# Reshaping a minibinder against a WG repeat protein

A glycine sits between two valines on a strand of the target, leaving a gap in a row of side chains. The target is a WG repeat-containing protein from Anaerotignum sp., and the binder is an 81-residue minibinder. All structures and binding effects described here came from computation rather than measurement.

Target sequence: MGYQGIYRYYDKNGEISRETYELQSGFSEGLSAVLDKETGKYGYADEKGNMVISPTFDYAERFQDGYAVVKQIIPNENGIRTVKVGVIKNPLMR

Starting binder: MLTIISFFYEGINIEMELYLPDKKKGKKYYKLHVEYNGKVIIRKAKTFKAIKRKIRKVIKELGLTIMLMALDAVTESDLNQ

Here is the predicted structure of the unmutated complex.
Amino acid sequence: MGYQGIYRYYDKNGEISRETYELQSGFSEGLSAVLDKETGKYGYADEKGNMVISPTFDYAERFQDGYAVVKQIIPNENGIRTVKVGVIKNPLMR
Amino acid sequence: MLTIISFFYEGINIEMELYLPDKKKGKKYYKLHVEYNGKVIIRKAKTFKAIKRKIRKVIKELGLTIMLMALDAVTESDLNQ
Repeated sequence: MGYQGIYRYYDKNGEISRETYELQSGFSEGLSAVLDKETGKYGYADEKGNMVISPTFDYAERFQDGYAVVKQIIPNENGIRTVKVGVIKNPLMR
Repeated sequence: MLTIISFFYEGINIEMELYLPDKKKGKKYYKLHVEYNGKVIIRKAKTFKAIKRKIRKVIKELGLTIMLMALDAVTESDLNQ
């Protein structure tokens, strides 16, 4: 998995509060999947680097035709393992 | 062991279940259980390919074609750990 950039977010004291990696797949429909370094989860950022969809997914496809496929893995509990697989609508589109 | 694949779009949820019995006796199988608009639909299959085909038909029957994008993204690796 390759990355093509780093977004750094700073708090009011000038300290780094979050870092994300932009995937080499790049932007589609104004959004790019980004990997949050601390949590290892994917979210989506706009072309200015603003976080538009918070990092929560274990798998995130690029937006196509206004939608993107995402997956979230729920840790095994009581012998049950759940993988949520969904379609999200591009929040930049109406 | 039970693995659930939960397909979602805008508040709609469809679940596929993989039953992995204790290895020495049982055989694995897949089960679809959908409750939507007062309908309960249950389908079973012995292979991943067969259950995906049945889920695809059910999604189309219910008019939920956008969820085919999610179905097409599910792989056998999603069922393993």

In the starting model, the binder's first strand paired with the target's strand from R81 to V87, which includes that glycine, G86. The binder's second helix lay against the target's Y67, V69 and V85, and its tail reached K71 and R81. Each round applied swaps to the parent, meaning the best design up to that point.

## Round 1: F7Y and N80S

With F7Y and N80S, the predicted grip on the target loosened. Before and after, binder position 7 only grazed the target's V85, and tail position 80 only grazed R81. The binder's Y9 even gained a hydrogen bond to the target's Y67, so the contacts did not explain the loss. The parent stayed.

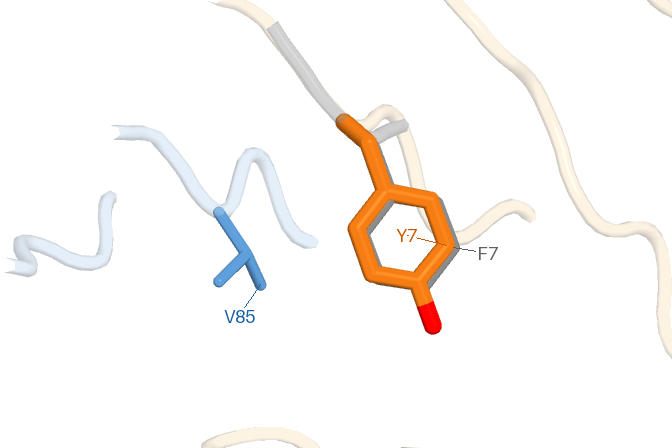
F7Y beside the target's V85, with the old side chain gray, the new one orange and target residues blue. In every panel, a dashed line is a polar contact in that particular model; only those that persist from model to model count as bonds in the text.

## Round 2: F8S

With F8S, computed affinity fell. On the binder's first strand, F8 had covered the target's K84, V85 and G86. Serine lost that packing and the backbone hydrogen bond to V87. Glycine leaves room for a ring to lie close against a strand, and serine was probably too small to fill it. The swap was dropped.

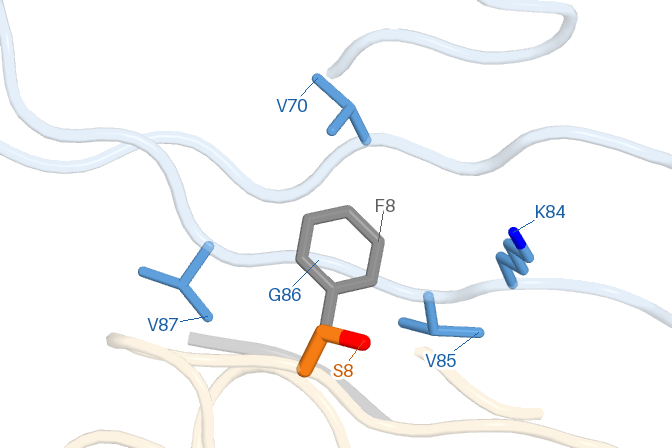
F8S with the target's V70 and K84 through V87.

## Round 3: L2I, F8P and Y9L

Together, L2I, F8P and Y9L were predicted to reduce affinity and were discarded. Proline at binder position 8 lost the packing and the backbone bonds to the target's V85 and V87; lacking an amide hydrogen, it suits strand pairing poorly. I2 lost the target's G79 and I80, while L9 left Y67 and barely reached V87. Any of these could have contributed.

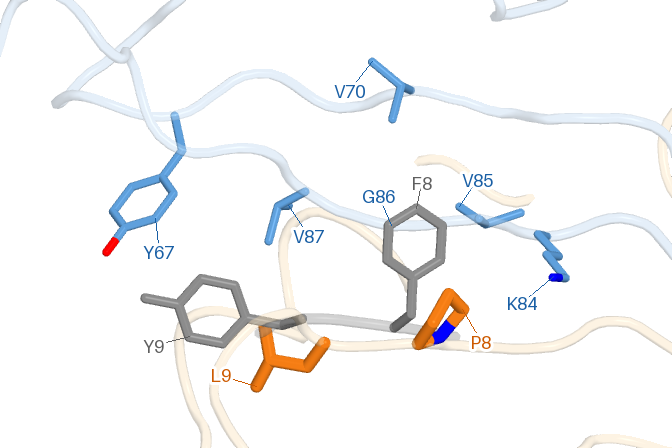
F8P and Y9L with the target's Y67, V70 and K84 through V87.

## Round 4: F8Q and Y9L

After F8Q and Y9L, the modelled binder held on more loosely than the parent, which stayed. L9 still met the target's Y67 and V87. The binder's Q8 kept the backbone bonds but lost the packing over the target's K84 to G86, suggesting that strand pairing alone could not replace the ring.

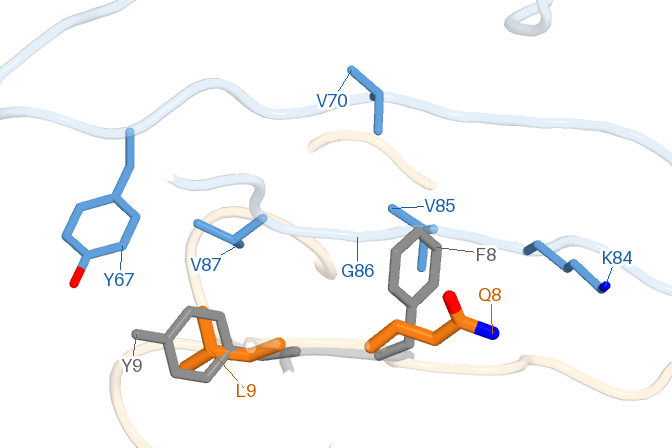
F8Q and Y9L near the target's Y67, V70 and K84 through V87.

## Round 5: Y9E, L79Q and Q81H

The calculations suggested poorer binding for Y9E, L79Q and Q81H, and none was kept. The binder's Y9 had rested against the target's Y67 and V87, whereas glutamate, a plausible misfit on that nonpolar patch, only brushed V87. In the tail, H81 lost a backbone hydrogen bond to the target's R81, and position 79 remained marginal.

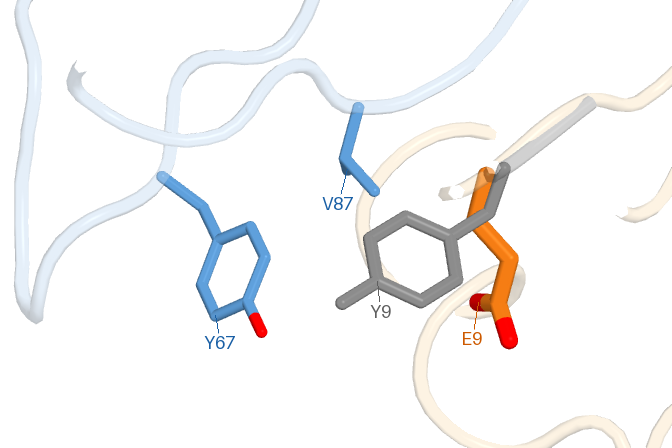
Y9E with the target's Y67 and V87.

## Round 6: M69R

Between M69R and the parent, the predicted advantage went to the variant, which became the new parent. On the binder's second helix, methionine had nestled against the target's Y67, V69 and V87. Arginine instead lay along the target's Q64 and hydrogen-bonded to the backbone of Q64 and Y67. Its long side chain ends in donors suited to exposed carbonyls, which likely outweighed the lost hydrophobic contact.

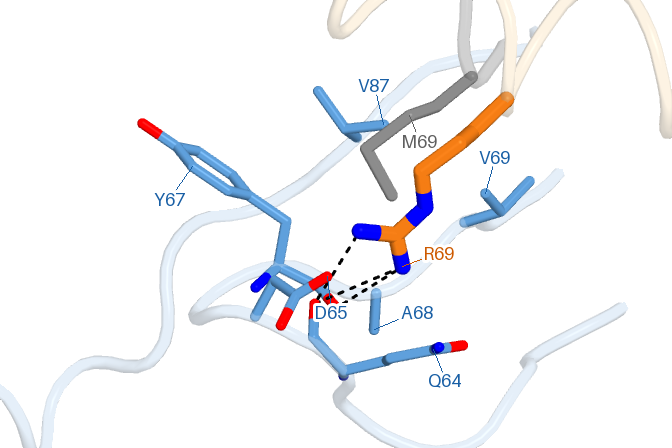
M69R with the target's Q64, D65, Y67, A68, V69 and V87.

## Round 7: L2S and Y9F

The modelled grip tightened with L2S and Y9F, and both were carried forward. The binder's F9 kept tyrosine's contacts with the target's Y67 and V87. S2 gave up leucine's packing against the target's I80 and backbone bonds to G79 and R81. Meanwhile, the binder's T3, I4 and F8 gained contact with the target's R81, T82 and V70, respectively. The strand may have settled better, but neither swap could be credited alone.

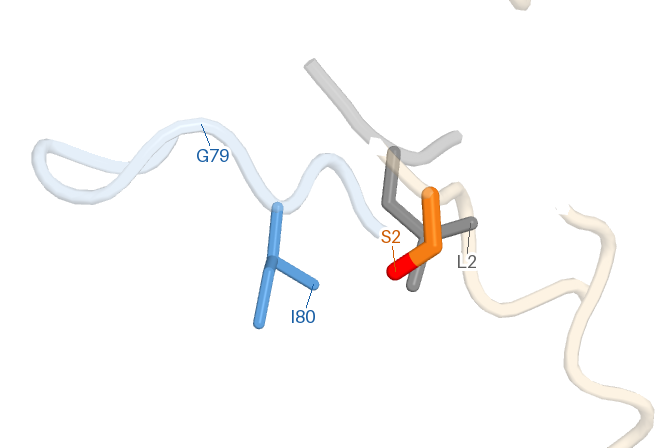
L2S beside the target's G79 and I80.

## Round 8: S2P and A73S

With S2P and A73S, predicted affinity stayed about level, so the parent remained. Binder position 2 was still only lightly engaged. On the helix, S73 kept alanine's contact with the target's Y59 and backbone bond to K71, adding some packing against K71. A small side chain apparently still fitted.

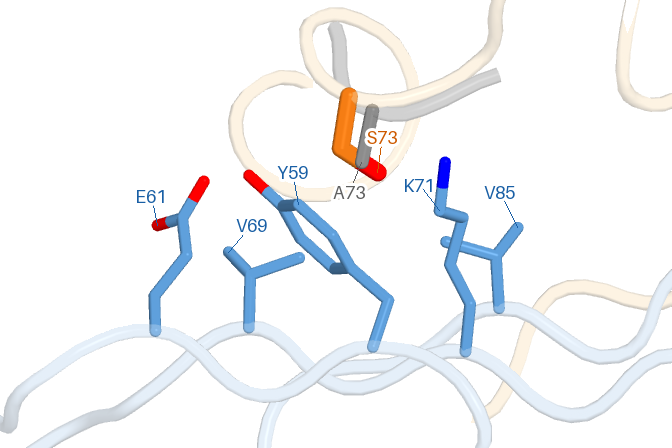
A73S with the target's Y59, E61, V69, K71 and V85.

## Round 9: T3S and D78Q

T3S with D78Q was computed to be roughly affinity-neutral and was not kept. The binder's S3 lost most of threonine's contact with the target's R81. In the tail, D78 had formed a salt bridge to the target's K71, bonded to R81 and touched I73 and V83; glutamine kept only a hydrogen bond to K71. New contacts from the binder's E10 to the target's V87 and I88 may have compensated.

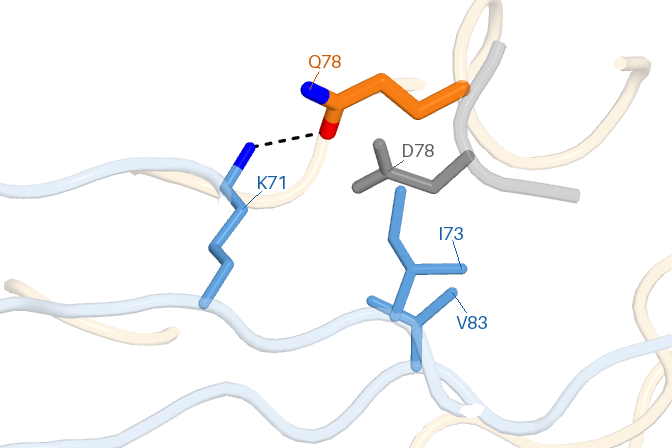
D78Q with the target's K71, I73 and V83.

## Round 10: H33K

After H33K, the binder was expected to hold on about as tightly as the parent, which stayed. Neither residue, on the binder's third strand, made lasting contact with the target.

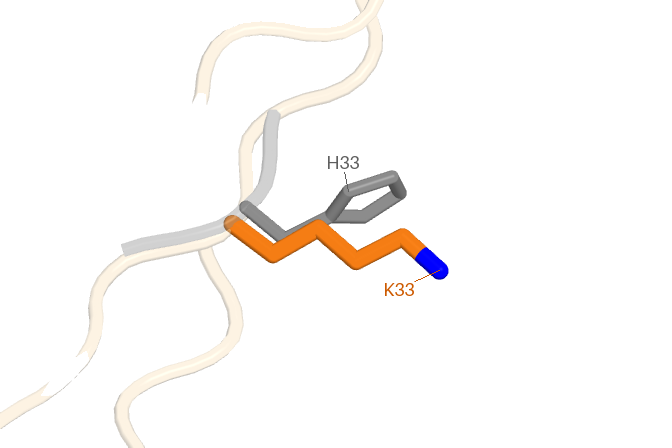
H33K, with no target residue near enough to draw.

## Round 11: A73M and D78E

Modelling A73M and D78E pointed to poorer binding, and both were dropped. The binder's M73 spread from the target's Y59 onto E61, V69, V70 and K71. E78 kept the salt bridge to K71 but lost packing against K71 and I73. More contact was not necessarily better: methionine may have crowded the helix, whose I66 left the target's V87.

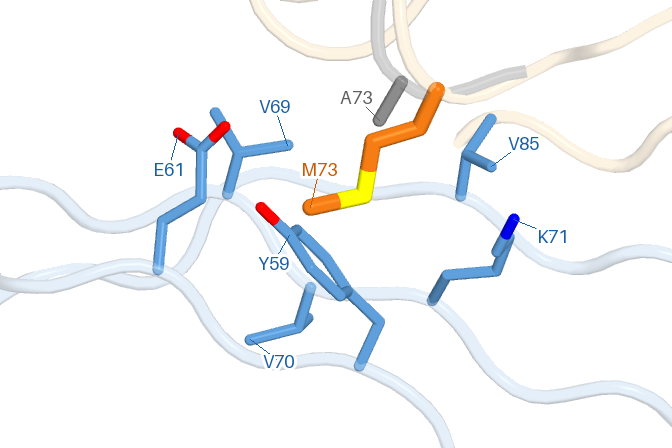
A73M among the target's Y59, E61, V69, V70, K71 and V85.

## Round 12: I4S

Between I4S and the parent, the predicted advantage lay heavily with the parent, which was retained. On the binder's first strand, isoleucine had pressed against the target's I80 and T82. Serine kept the backbone bonds and added a hydrogen bond to T82, but lost that packing. Farther along, the binder's F8 lost the target's V70 and V87. Isoleucine's branched, strand-favoring side chain probably anchored this pairing.

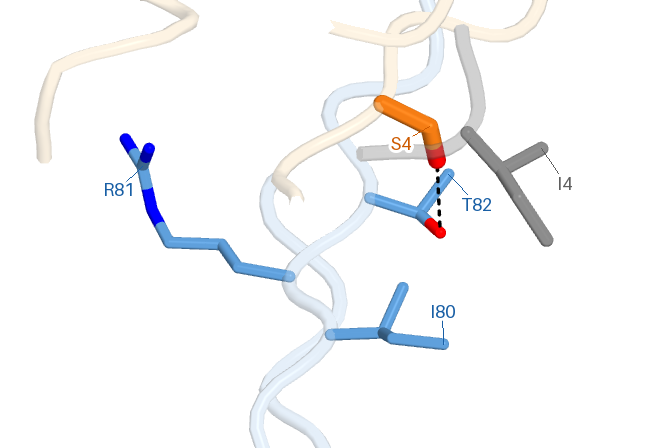
I4S with the target's I80, R81 and T82.

## Round 13: F8W, F9L and T65N

The predicted grip tightened with F8W, F9L and T65N, making this the new parent. The binder's W8 kept all of phenylalanine's contacts and extended to the target's I88. L9 retained the target's V87 but left Y67, and helix position 65 made no lasting contact either way. The broader ring over G86 was a plausible cause, though it was not tested alone.

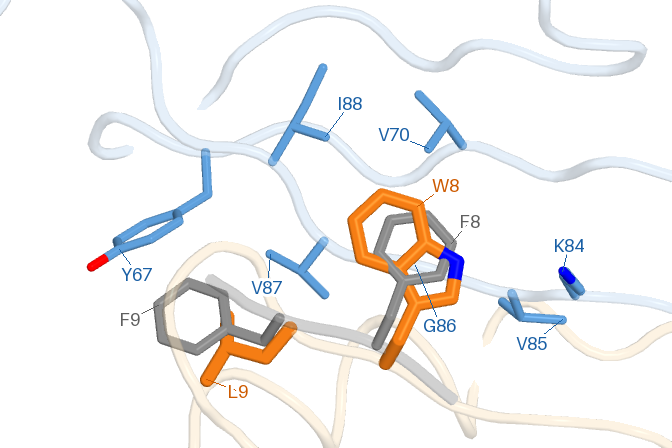
F8W and F9L with the target's Y67, V70 and K84 through I88.

## Round 14: L9Y, R69M and A73S

With L9Y, R69M and A73S, computed affinity fell sharply, and the parent stayed. The binder's Y9 regained the target's Y67, and S73 kept its backbone bond to K71. M69 traded arginine's hydrogen bonds for nonpolar contact with the target's Y67, V69 and V87, and the binder's E10 lost its hold on V87 to K89. Given round 6, losing arginine was a likely contributor.

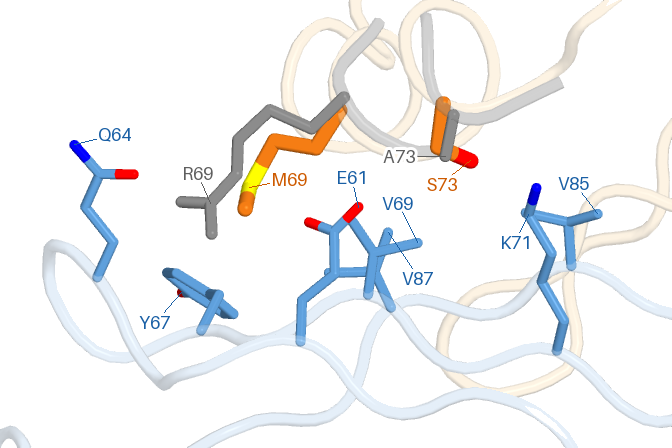
R69M and A73S with the target's E61, Q64, Y67, V69, K71, V85 and V87.

## Round 15: S2L, W8F and R69M

S2L, W8F and R69M together were predicted to reduce affinity greatly and were discarded. The binder's L2 gained the target's I80 but lost the backbone bond to G79, and F8 no longer reached I88. M69 again forfeited the bonds to the target's Q64 and Y67. Each swap reversed part of an earlier gain, so their shares could not be separated.

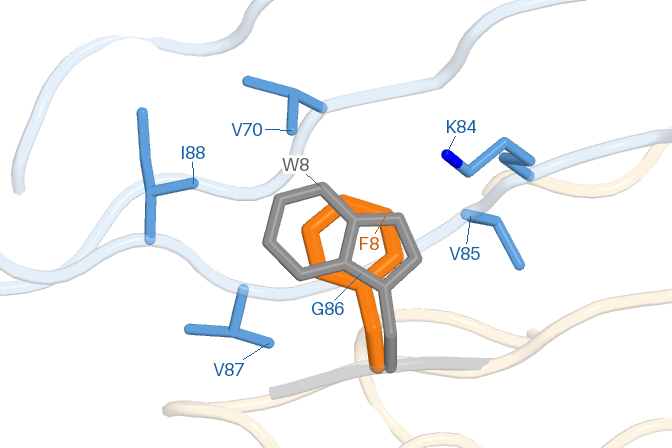
W8F with the target's V70 and K84 through I88.

## Round 16: D78E

After D78E, the modelled binder held on about as tightly as the parent, which stayed. The longer acid kept the salt bridge to the target's K71 and added packing there, while losing the backbone bond to R81. This tolerance hinted that A73M was the costlier swap in round 11, albeit on a different parent.

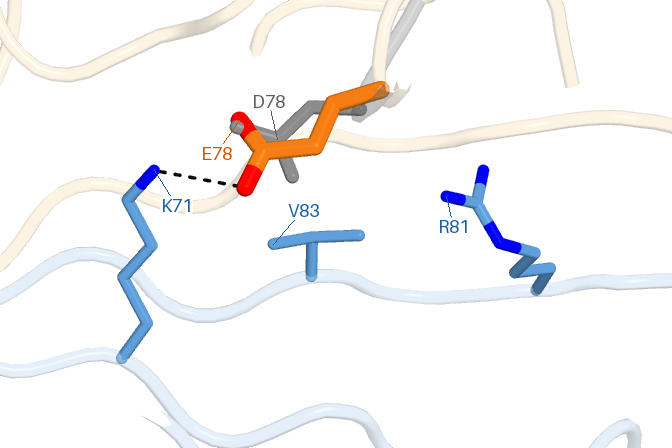
D78E with the target's K71, R81 and V83.

## What the target wants from a binder

The best design came from round 13 and differed from the start by L2S, F8W, Y9L, T65N and M69R. It was predicted to bind far better than the starting binder, with a confidently modelled interface.

Final binder: MSTIISFWLEGINIEMELYLPDKKKGKKYYKLHVEYNGKVIIRKAKTFKAIKRKIRKVIKELGLNIMLRALDAVTESDLNQ

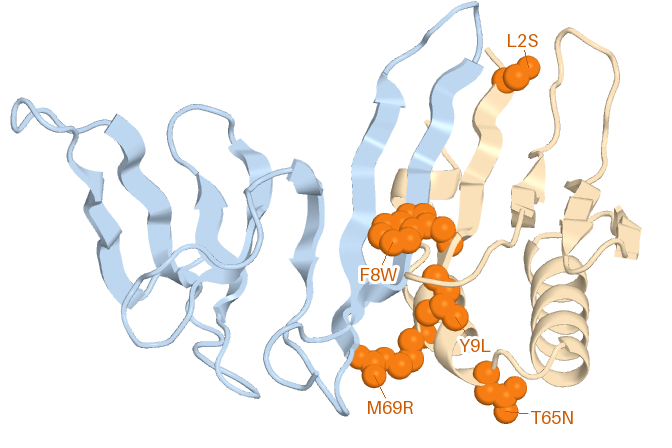
The final complex, with the target pale blue, the binder pale orange and side chains that differ from the start as orange spheres.

The predictions favored a binder strand paired along the target's G79 to V87. That strand did best with isoleucine at position 4 against the target's I80, a large aromatic at 8 over G86, and a largely nonpolar residue at 9 beside V87. On the binder's helix, they favored arginine at 69, bonding to the backbone of the target's Q64 and Y67, and a small residue at 73. Binder position 78 accepted either acid, or glutamine alongside T3S, opposite the target's K71.

The predictions argued most clearly against serine at binder positions 4 and 8 and methionine at 69. Proline or glutamine at 8, glutamate at 9 and methionine at 73 also looked unfavorable, although each was tried only alongside other swaps.